User: The target is a helicase, or possibly one domain of it.

Target sequence: MKKKVYRVRTQYIFEGVFEVVAESREDAQQKVIQNCGLVMGGNIHSTLPDEEVNWAFSTHPEVRTGRITIQEEQMK

Starting antibody Fv, with heavy (H:) and light (L:) chains each numbered sequentially: VH: EVKLVESGGDLVKPGGSLKLSCAASGFTFELSEMSWVRQTPDKRLEWVATITMGSGETYYPDSVKGRFTISRDNAKNTLYLQMSSLKSEDTAMYYCARIDAYSKRRKDYWGQGTTVTVSS VL: DIELTQSPSSLTVTAGEKVTMSCKSSQSLFSIYFNVDLLTWYQQKPGQPPKLLIYWASKRASGVPDRFTGSGSGRDFTLTISSVQAEDLAVYYCQNLVDYPWTFGAGTKLELK

Here is the predicted structure of the unmutated complex.
Amino acid sequence: MKKKVYRVRTQYIFEGVFEVVAESREDAQQKVIQNCGLVMGGNIHSTLPDEEVNWAFSTHPEVRTGRITIQEEQMK
Amino acid sequence: EVKLVESGGDLVKPGGSLKLSCAASGFTFELSEMSWVRQTPDKRLEWVATITMGSGETYYPDSVKGRFTISRDNAKNTLYLQMSSLKSEDTAMYYCARIDAYSKRRKDYWGQGTTVTVSS
Amino acid sequence: DIELTQSPSSLTVTAGEKVTMSCKSSQSLFSIYFNVDLLTWYQQKPGQPPKLLIYWASKRASGVPDRFTGSGSGRDFTLTISSVQAEDLAVYYCQNLVDYPWTFGAGTKLELK
């Protein structure tokens, strides 16, 4: 029944597609990198004009966990 | 024009096997999440399987898990459903669908369906 | 599994009437990842596959007339047709897309007198 504070390295991998209006493949990639992303709080977002972007993402991110450690207080 | 054309539906006996195909055109198949949905004779809709983009992860309800396998051949733009250990309750119209479950401007694409009948 | 209960199972109405139908979920359909309700409404006419009407509980798909309105959140959702027309004769299904399995309601059949 003893409760402790644990630190769990966690990744949430959201995969999907942005459709962007662009002049080239490189331009499209840069627009996604520079103008699209995930807003704080979990929403997909873009700063491109509304009519020049669409997207579709999987509703379930892949959740990966890594190293788990106990939060310890360091006393001197 | 987006097209989804199912094939391979047939009459089979309980315990039998069947493989459905869905030929896709008019969109980038490899970058699309694809699903099978069936409609039973009583008109109930049941989601059967989903495969994510690329060589994709697969998802199934308990009613078909272990008996059905969804797969895709991205080079042929073809979605498959391998069905085994078929039961009478698997009798349905099987639809191939592109369902973008979370999309800014969602547009579904559904085929016309292929009929599977499991009967003695 | 998320269960969706649609009511009523059928409706018979006169053209021009307002129609409402309900979809109630056993669990919240709110996505913690995307902050939207992932509830879908479909219309299905005889001999056709389901047609997307409403997604994210309230957003009309392209080409869907303004008379169709989706509302509600969490576990309780409503589809409203403000003035029913002859071409609206169909079965209407709700579907959960927030978690697997992607379950459907049993449908509400709309008939005209």

Expert: All structures and binding effects here are computed predictions, not measurements.

User: The first round pairs H:p.Ser103Arg with L:p.Phe34Leu. H:Ser103 hydrogen-bonds to the target's Trp55 backbone and touches Ala56, while L:Phe34 rests against Phe14, Ile44 and Thr59. Where does this variant land relative to the start?

Expert: Below it, as predicted. The modelled pose is too uncertain to read contacts or blame either mutation.

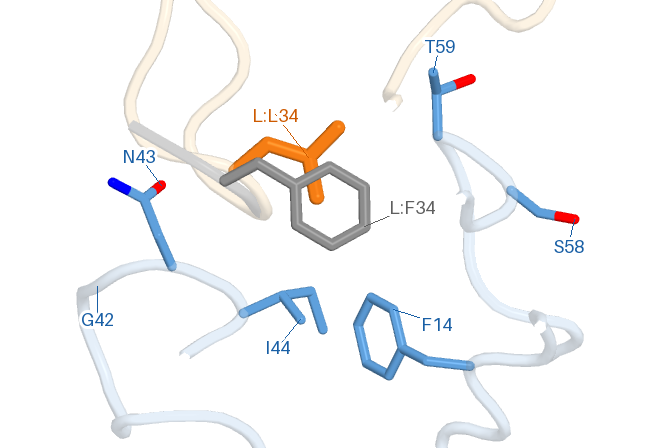
L:p.Phe34Leu near target Phe14, Ile44 and Thr59, with the old side chain gray, the new one orange and target residues blue. These views use one predicted model apiece and draw its polar contacts as dashes; the text counts only contacts that most of the models share.

User: Does L:p.Phe34Leu gain or lose affinity alongside H:p.Arg105Trp? H:Arg105, in CDR-H3, salt-bridges target Asp50 and hydrogen-bonds with Asp50, Val53 and Asn54.

Expert: Neither is predicted. Tryptophan keeps those hydrogen bonds without the salt bridge, suggesting that charge is dispensable here. Leucine touches only Thr59.

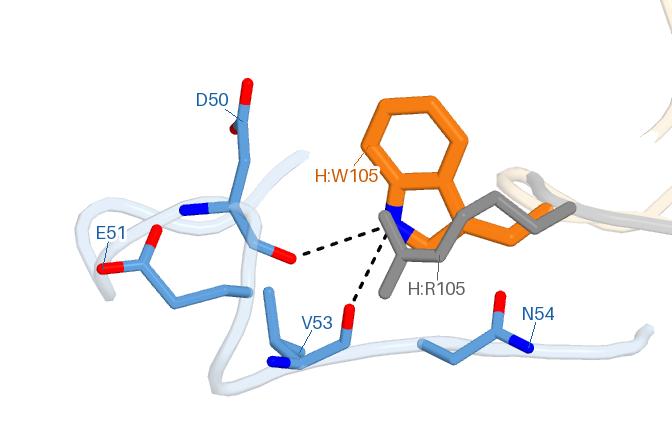
H:p.Arg105Trp beside target Asp50, Val53 and Asn54.

User: H:Glu57, in CDR-H2, sits near the like-charged target Glu62, and H:Asp100 touches Ala56. Should I expect H:p.Glu57Ser with H:p.Asp100Glu to change binding?

Expert: Expect it to stay intact. Serine removes the like-charge pairing but makes no lasting contact, and glutamate still touches Ala56.

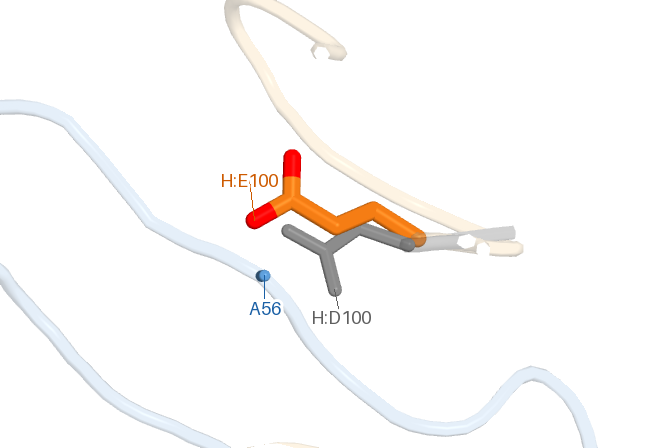
H:p.Asp100Glu beside target Ala56.

User: Would you keep H:p.Glu57Arg with H:p.Lys107Arg? H:Glu57 faces target Glu62, and H:Lys107 has no stable contact.

Expert: Keep them; predicted binding improves, making this the running best. H:Arg57 lies against Glu62 and H:Arg107 salt-bridges Glu19. Both plausibly complement the acidic surface, though their contributions can't be separated.

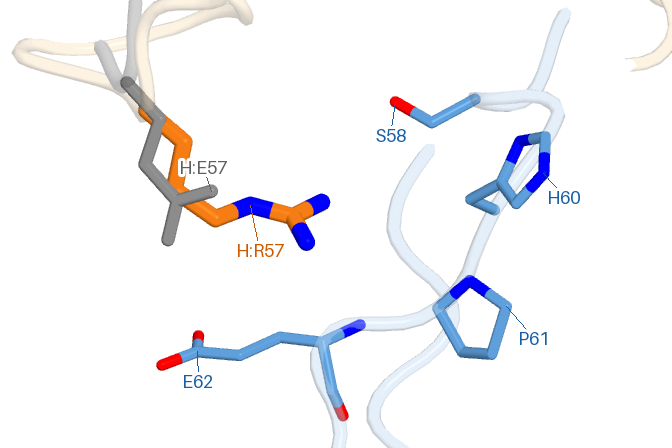
H:p.Glu57Arg near target His60, Pro61 and Glu62.

User: Next come H:p.Tyr102Gln and H:p.Arg105Asn. H:Tyr102 contacts target Ile44, Trp55 and Phe57 and hydrogen-bonds with Asn43, Ile44 and Phe57; H:Arg105 still holds Asp50. Where does this land?

Expert: Above the running best in predicted binding, so both carry forward. Glutamine keeps the Asn43 bond and backbone pairing with Phe57, and trades Ile44 for Thr59. Asparagine gives up Asp50 and Val53 but adds a bond to Asn54. Smaller polar residues may fit this strand edge better, although the Glu19 salt bridge disappears.

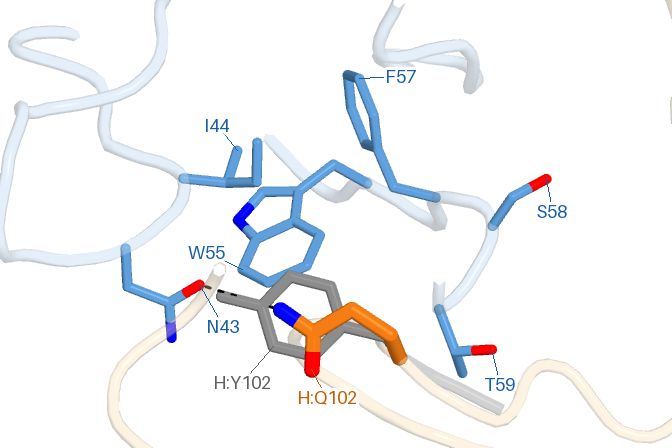
H:p.Tyr102Gln among target Asn43, Trp55, Phe57 and Thr59.

User: L:Ser31, in CDR-L1, makes no lasting contact. Does L:p.Ser31Asn gain or lose affinity?

Expert: Neither, by prediction. Asparagine reaches the target's Thr59 backbone, but that hydrogen bond may merely replace one to water. The running best stands.

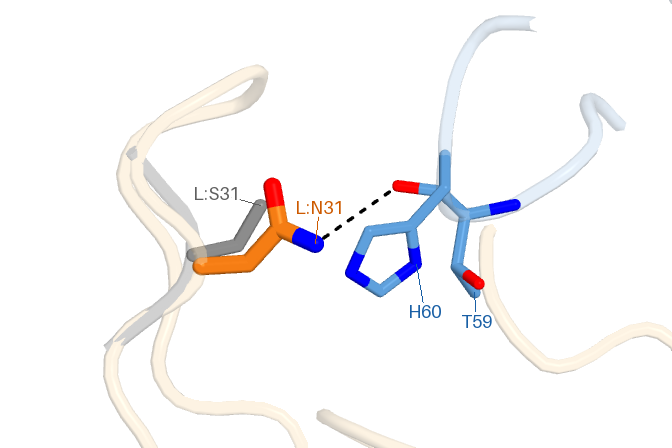
L:p.Ser31Asn near target Thr59 and His60.

User: H:Ser103 now only touches target Ala56, and L:Val36 grazes Asn43. Should H:p.Ser103Ala with L:p.Val36Glu change binding?

Expert: Yes, for the worse in the prediction. Both contacts persist, but H:Gln102 stops packing against Phe57 and L:Phe34 leaves target Leu38. The lost hydroxyl or the added charge could be responsible.

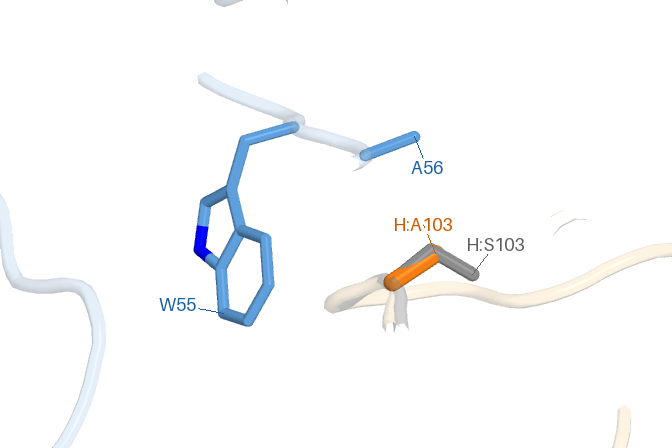
H:p.Ser103Ala beside target Trp55 and Ala56.

User: Would you keep H:p.Leu31Tyr with H:p.Asp100Ser? H:Leu31 brushes target Val17, and H:Asp100 touches Ala56.

Expert: Either way; predicted binding doesn't shift, so the running best stays. Tyrosine settles against Val17 while serine nearly loses Ala56, and the effects might cancel.

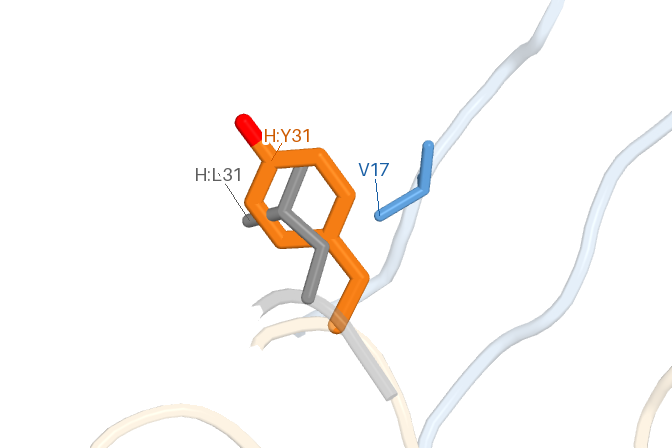
H:p.Leu31Tyr beside target Val17.

User: Where does H:p.Ser103Val land on its own, replacing the serine against target Ala56?

Expert: Below the running best, as modelled. Valine touches both Trp55 and Ala56, but H:Asn105 loses a hydrogen bond to Asn54. A branched, nonpolar side chain probably sits poorly so near the target's backbone.

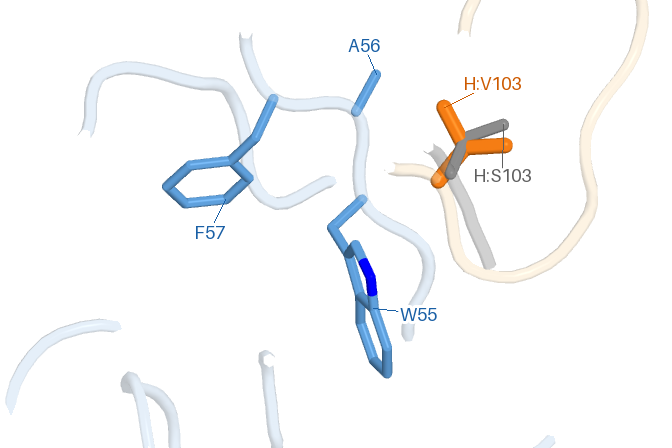
H:p.Ser103Val beside target Trp55, Ala56 and Phe57.

User: H:Ser55, in CDR-H2, has no stable target contact. Does H:p.Ser55Tyr gain or lose affinity?

Expert: No change is predicted. Tyrosine finds no partner either, so this position seems to lie outside the interface.

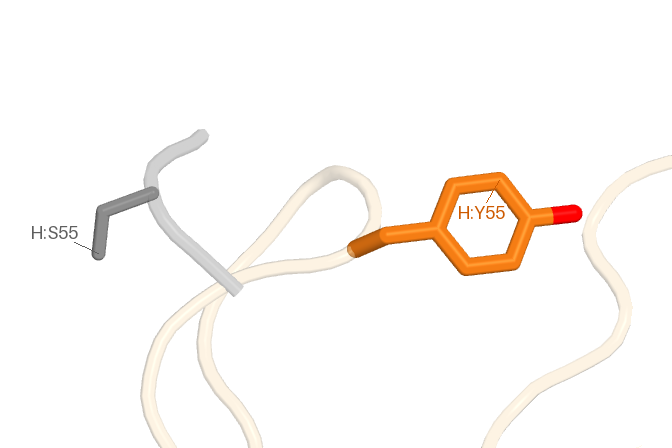
H:p.Ser55Tyr, with the old binder laid onto the new pose and no target residue near enough to draw.

User: L:Leu97, in CDR-L3, just grazes target Thr59. Should I expect L:p.Leu97Lys to leave binding intact?

Expert: Expect a change for the worse. Lysine only skims Thr59 and His60, while H:Gln102 loses its Asn43 bond and Phe57 packing. An unpaired charge may be unsettling the neighboring loop.

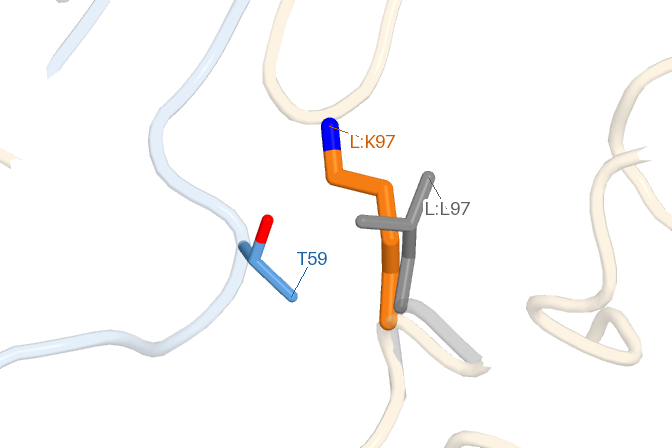
L:p.Leu97Lys near target Thr59.

User: Would you keep L:p.Phe34Ile? The ring now touches target Phe14, Leu38, Ile44 and Thr59.

Expert: Drop it; predicted binding suffers badly. Isoleucine retains only Ile44, and H:Gln102 shifts its contacts toward Ser58 and Thr59. The ring likely fills a hydrophobic patch. Leucine may have been tolerated earlier because it is shaped differently, or because H:Tyr102 still covered Ile44.

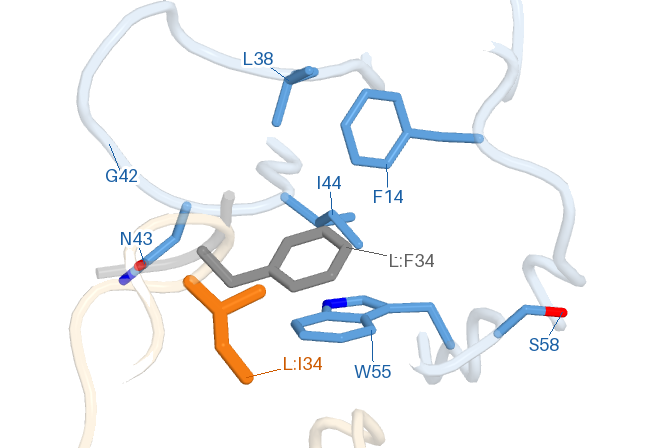
L:p.Phe34Ile near target Phe14, Leu38 and Ile44.

User: Where does H:p.Asp100Glu land by itself, replacing the aspartate against target Ala56?

Expert: Above the running best in the prediction, so it carries forward. Glutamate touches the same residue, but H:Ser103 regains its Trp55 backbone bond and H:Arg107 its Glu19 salt bridge, while H:Asn105 loses one Asn54 bond. The longer side chain may reposition CDR-H3. That seems to depend on context, since it brought no gain alongside H:p.Glu57Ser.

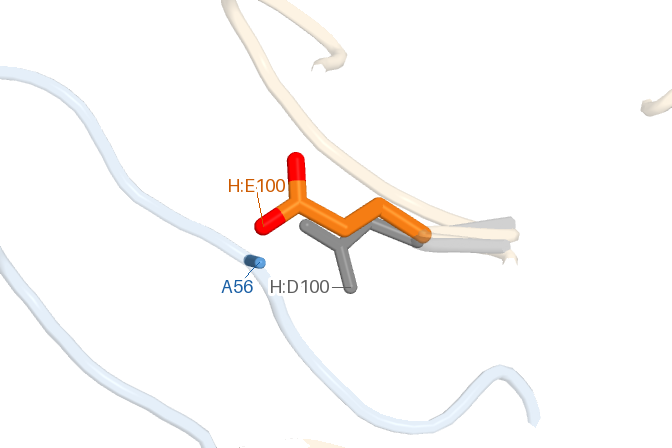
H:p.Asp100Glu next to target Ala56.

User: Does L:p.Leu97Val, at the leucine grazing target Thr59, gain or lose affinity?

Expert: Neither is expected, and the running best stays. Valine grazes Thr59 too. Given the lysine result, staying nonpolar may matter more than size.

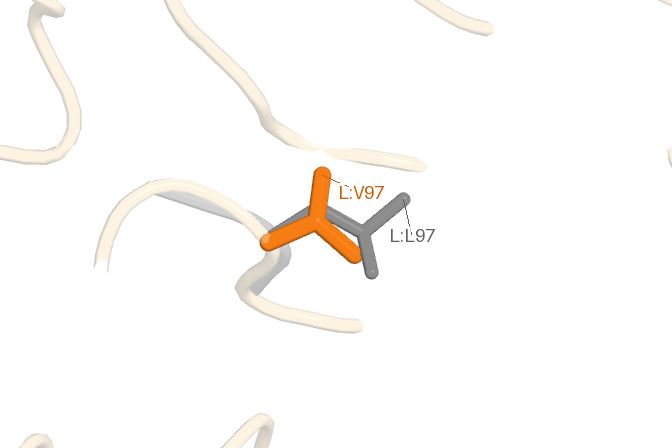
L:p.Leu97Val, with no target residue near enough to draw.

User: H:Leu31 brushes target Val17, and H:Glu100 touches Ala56. Should H:p.Leu31Ile with H:p.Glu100Asp change binding?

Expert: Yes, predicted binding worsens. Isoleucine packs against Val17 and aspartate keeps Ala56, but the regained Trp55 bond and Glu19 salt bridge vanish, as does H:Glu33's bond to Ser58. That fits a preference for glutamate, though isoleucine may contribute.

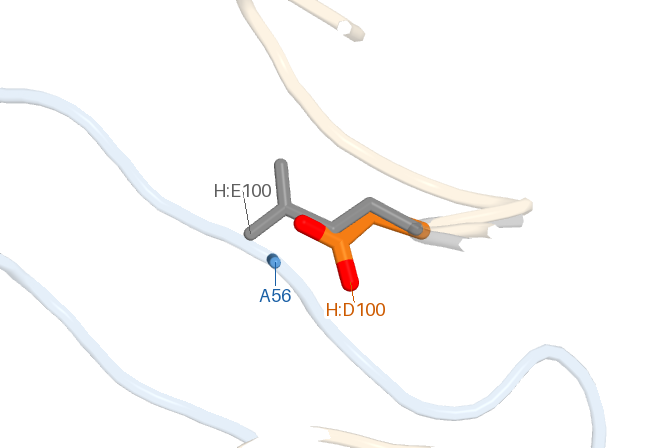
H:p.Glu100Asp beside target Ala56.

User: Would you keep H:p.Lys104Thr? The lysine salt-bridges target Asp50, bonds to the Asp50 and Val53 backbones, and pairs main chains with Trp55.

Expert: Drop it; predicted binding falls sharply. Threonine holds Trp55 and bonds to Asn54 but loses Asp50 and Val53, and both neighbors lose hydrogen bonds. Lysine's reach and charge probably anchor the loop.

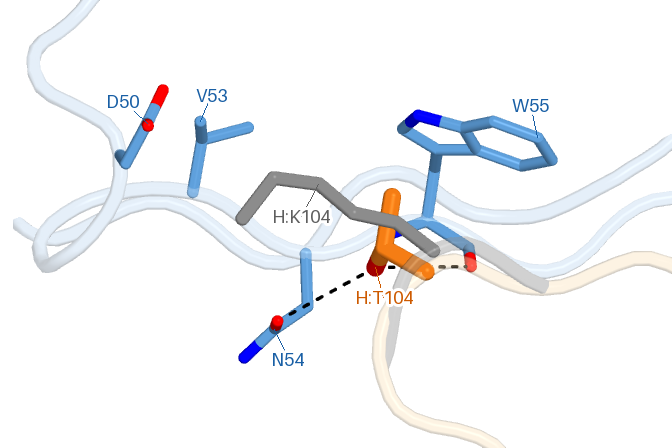
H:p.Lys104Thr near target Asp50, Val53, Asn54 and Trp55.

User: Where does H:p.Gln102Trp with L:p.Phe34Arg land? H:Gln102 contacts target Asn43, Trp55, Phe57 and Thr59, while L:Phe34 covers the hydrophobic patch.

Expert: Far below the running best, by prediction. Tryptophan spreads onto Phe14, Leu38 and Ile44, while arginine only hydrogen-bonds with Asn43 and Thr59. L:Tyr33 loses Tyr12, and L:Asn35 its Gly41 bond. Tryptophan's bulk or arginine's charge may be displacing CDR-L1.

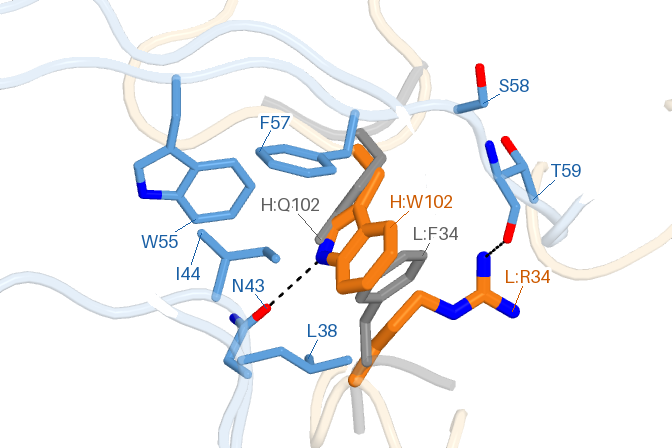
H:p.Gln102Trp and L:p.Phe34Arg near target Leu38, Asn43, Ile44, Trp55, Phe57 and Thr59.

User: H:Ser103 again bonds to the target's Trp55 backbone and touches Ala56. Does H:p.Ser103Asn gain or lose affinity?

Expert: It loses a great deal of predicted affinity. Asparagine touches both residues without making the bond, and H:Glu100 loses Ala56. Polarity alone seems insufficient; the site probably suits serine's small hydroxyl.

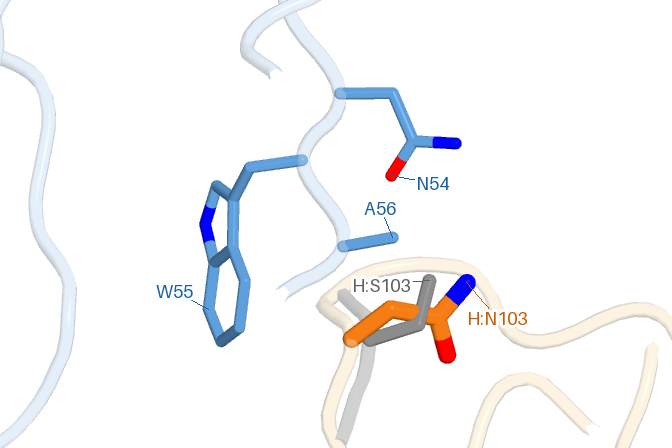
H:p.Ser103Asn beside target Asn54, Trp55 and Ala56.

User: Which design is best overall, and what does this target want?

Expert: The best carries H:p.Glu57Arg, H:p.Asp100Glu, H:p.Tyr102Gln, H:p.Arg105Asn and H:p.Lys107Arg. Its predicted binding is far better than the start's, with moderate confidence in the interface.

Final sequence: VH: EVKLVESGGDLVKPGGSLKLSCAASGFTFELSEMSWVRQTPDKRLEWVATITMGSGRTYYPDSVKGRFTISRDNAKNTLYLQMSSLKSEDTAMYYCARIEAQSKNRRDYWGQGTTVTVSS VL: DIELTQSPSSLTVTAGEKVTMSCKSSQSLFSIYFNVDLLTWYQQKPGQPPKLLIYWASKRASGVPDRFTGSGSGRDFTLTISSVQAEDLAVYYCQNLVDYPWTFGAGTKLELK

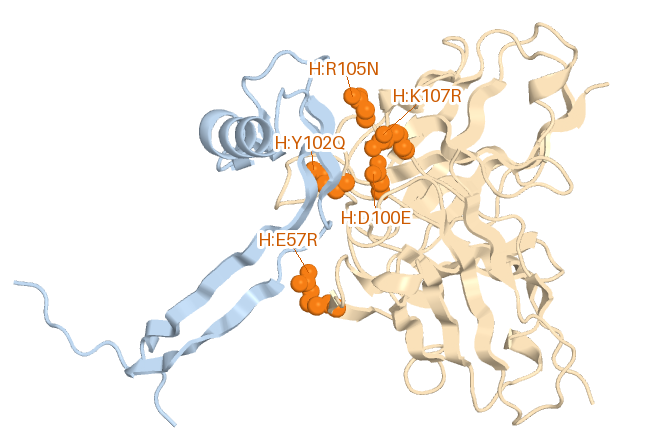
The final complex, with the target pale blue, the binder pale orange and side chains that differ from the start as orange spheres.

The predictions favor a CDR-H3 that pairs with the target's backbone from Asn54 to Phe57. The clearest needs are a small hydroxyl at H:Ser103, a long positive side chain at H:Lys104 for Asp50, and the ring of L:Phe34 over Phe14, Leu38 and Ile44. They also favor H:Glu100 over aspartate and, as pairs, polar H:Gln102 with H:Asn105, and H:Arg57 with H:Arg107 facing target Glu62 and Glu19.

They argue against replacing H:Ser103, shortening H:Lys104, swapping L:Phe34 for a beta-branched or charged residue, or putting lysine in place of L:Leu97. Extra contacts at the rim, such as those gained by replacing L:Ser31 or H:Leu31, bring no predicted benefit in the variants tried.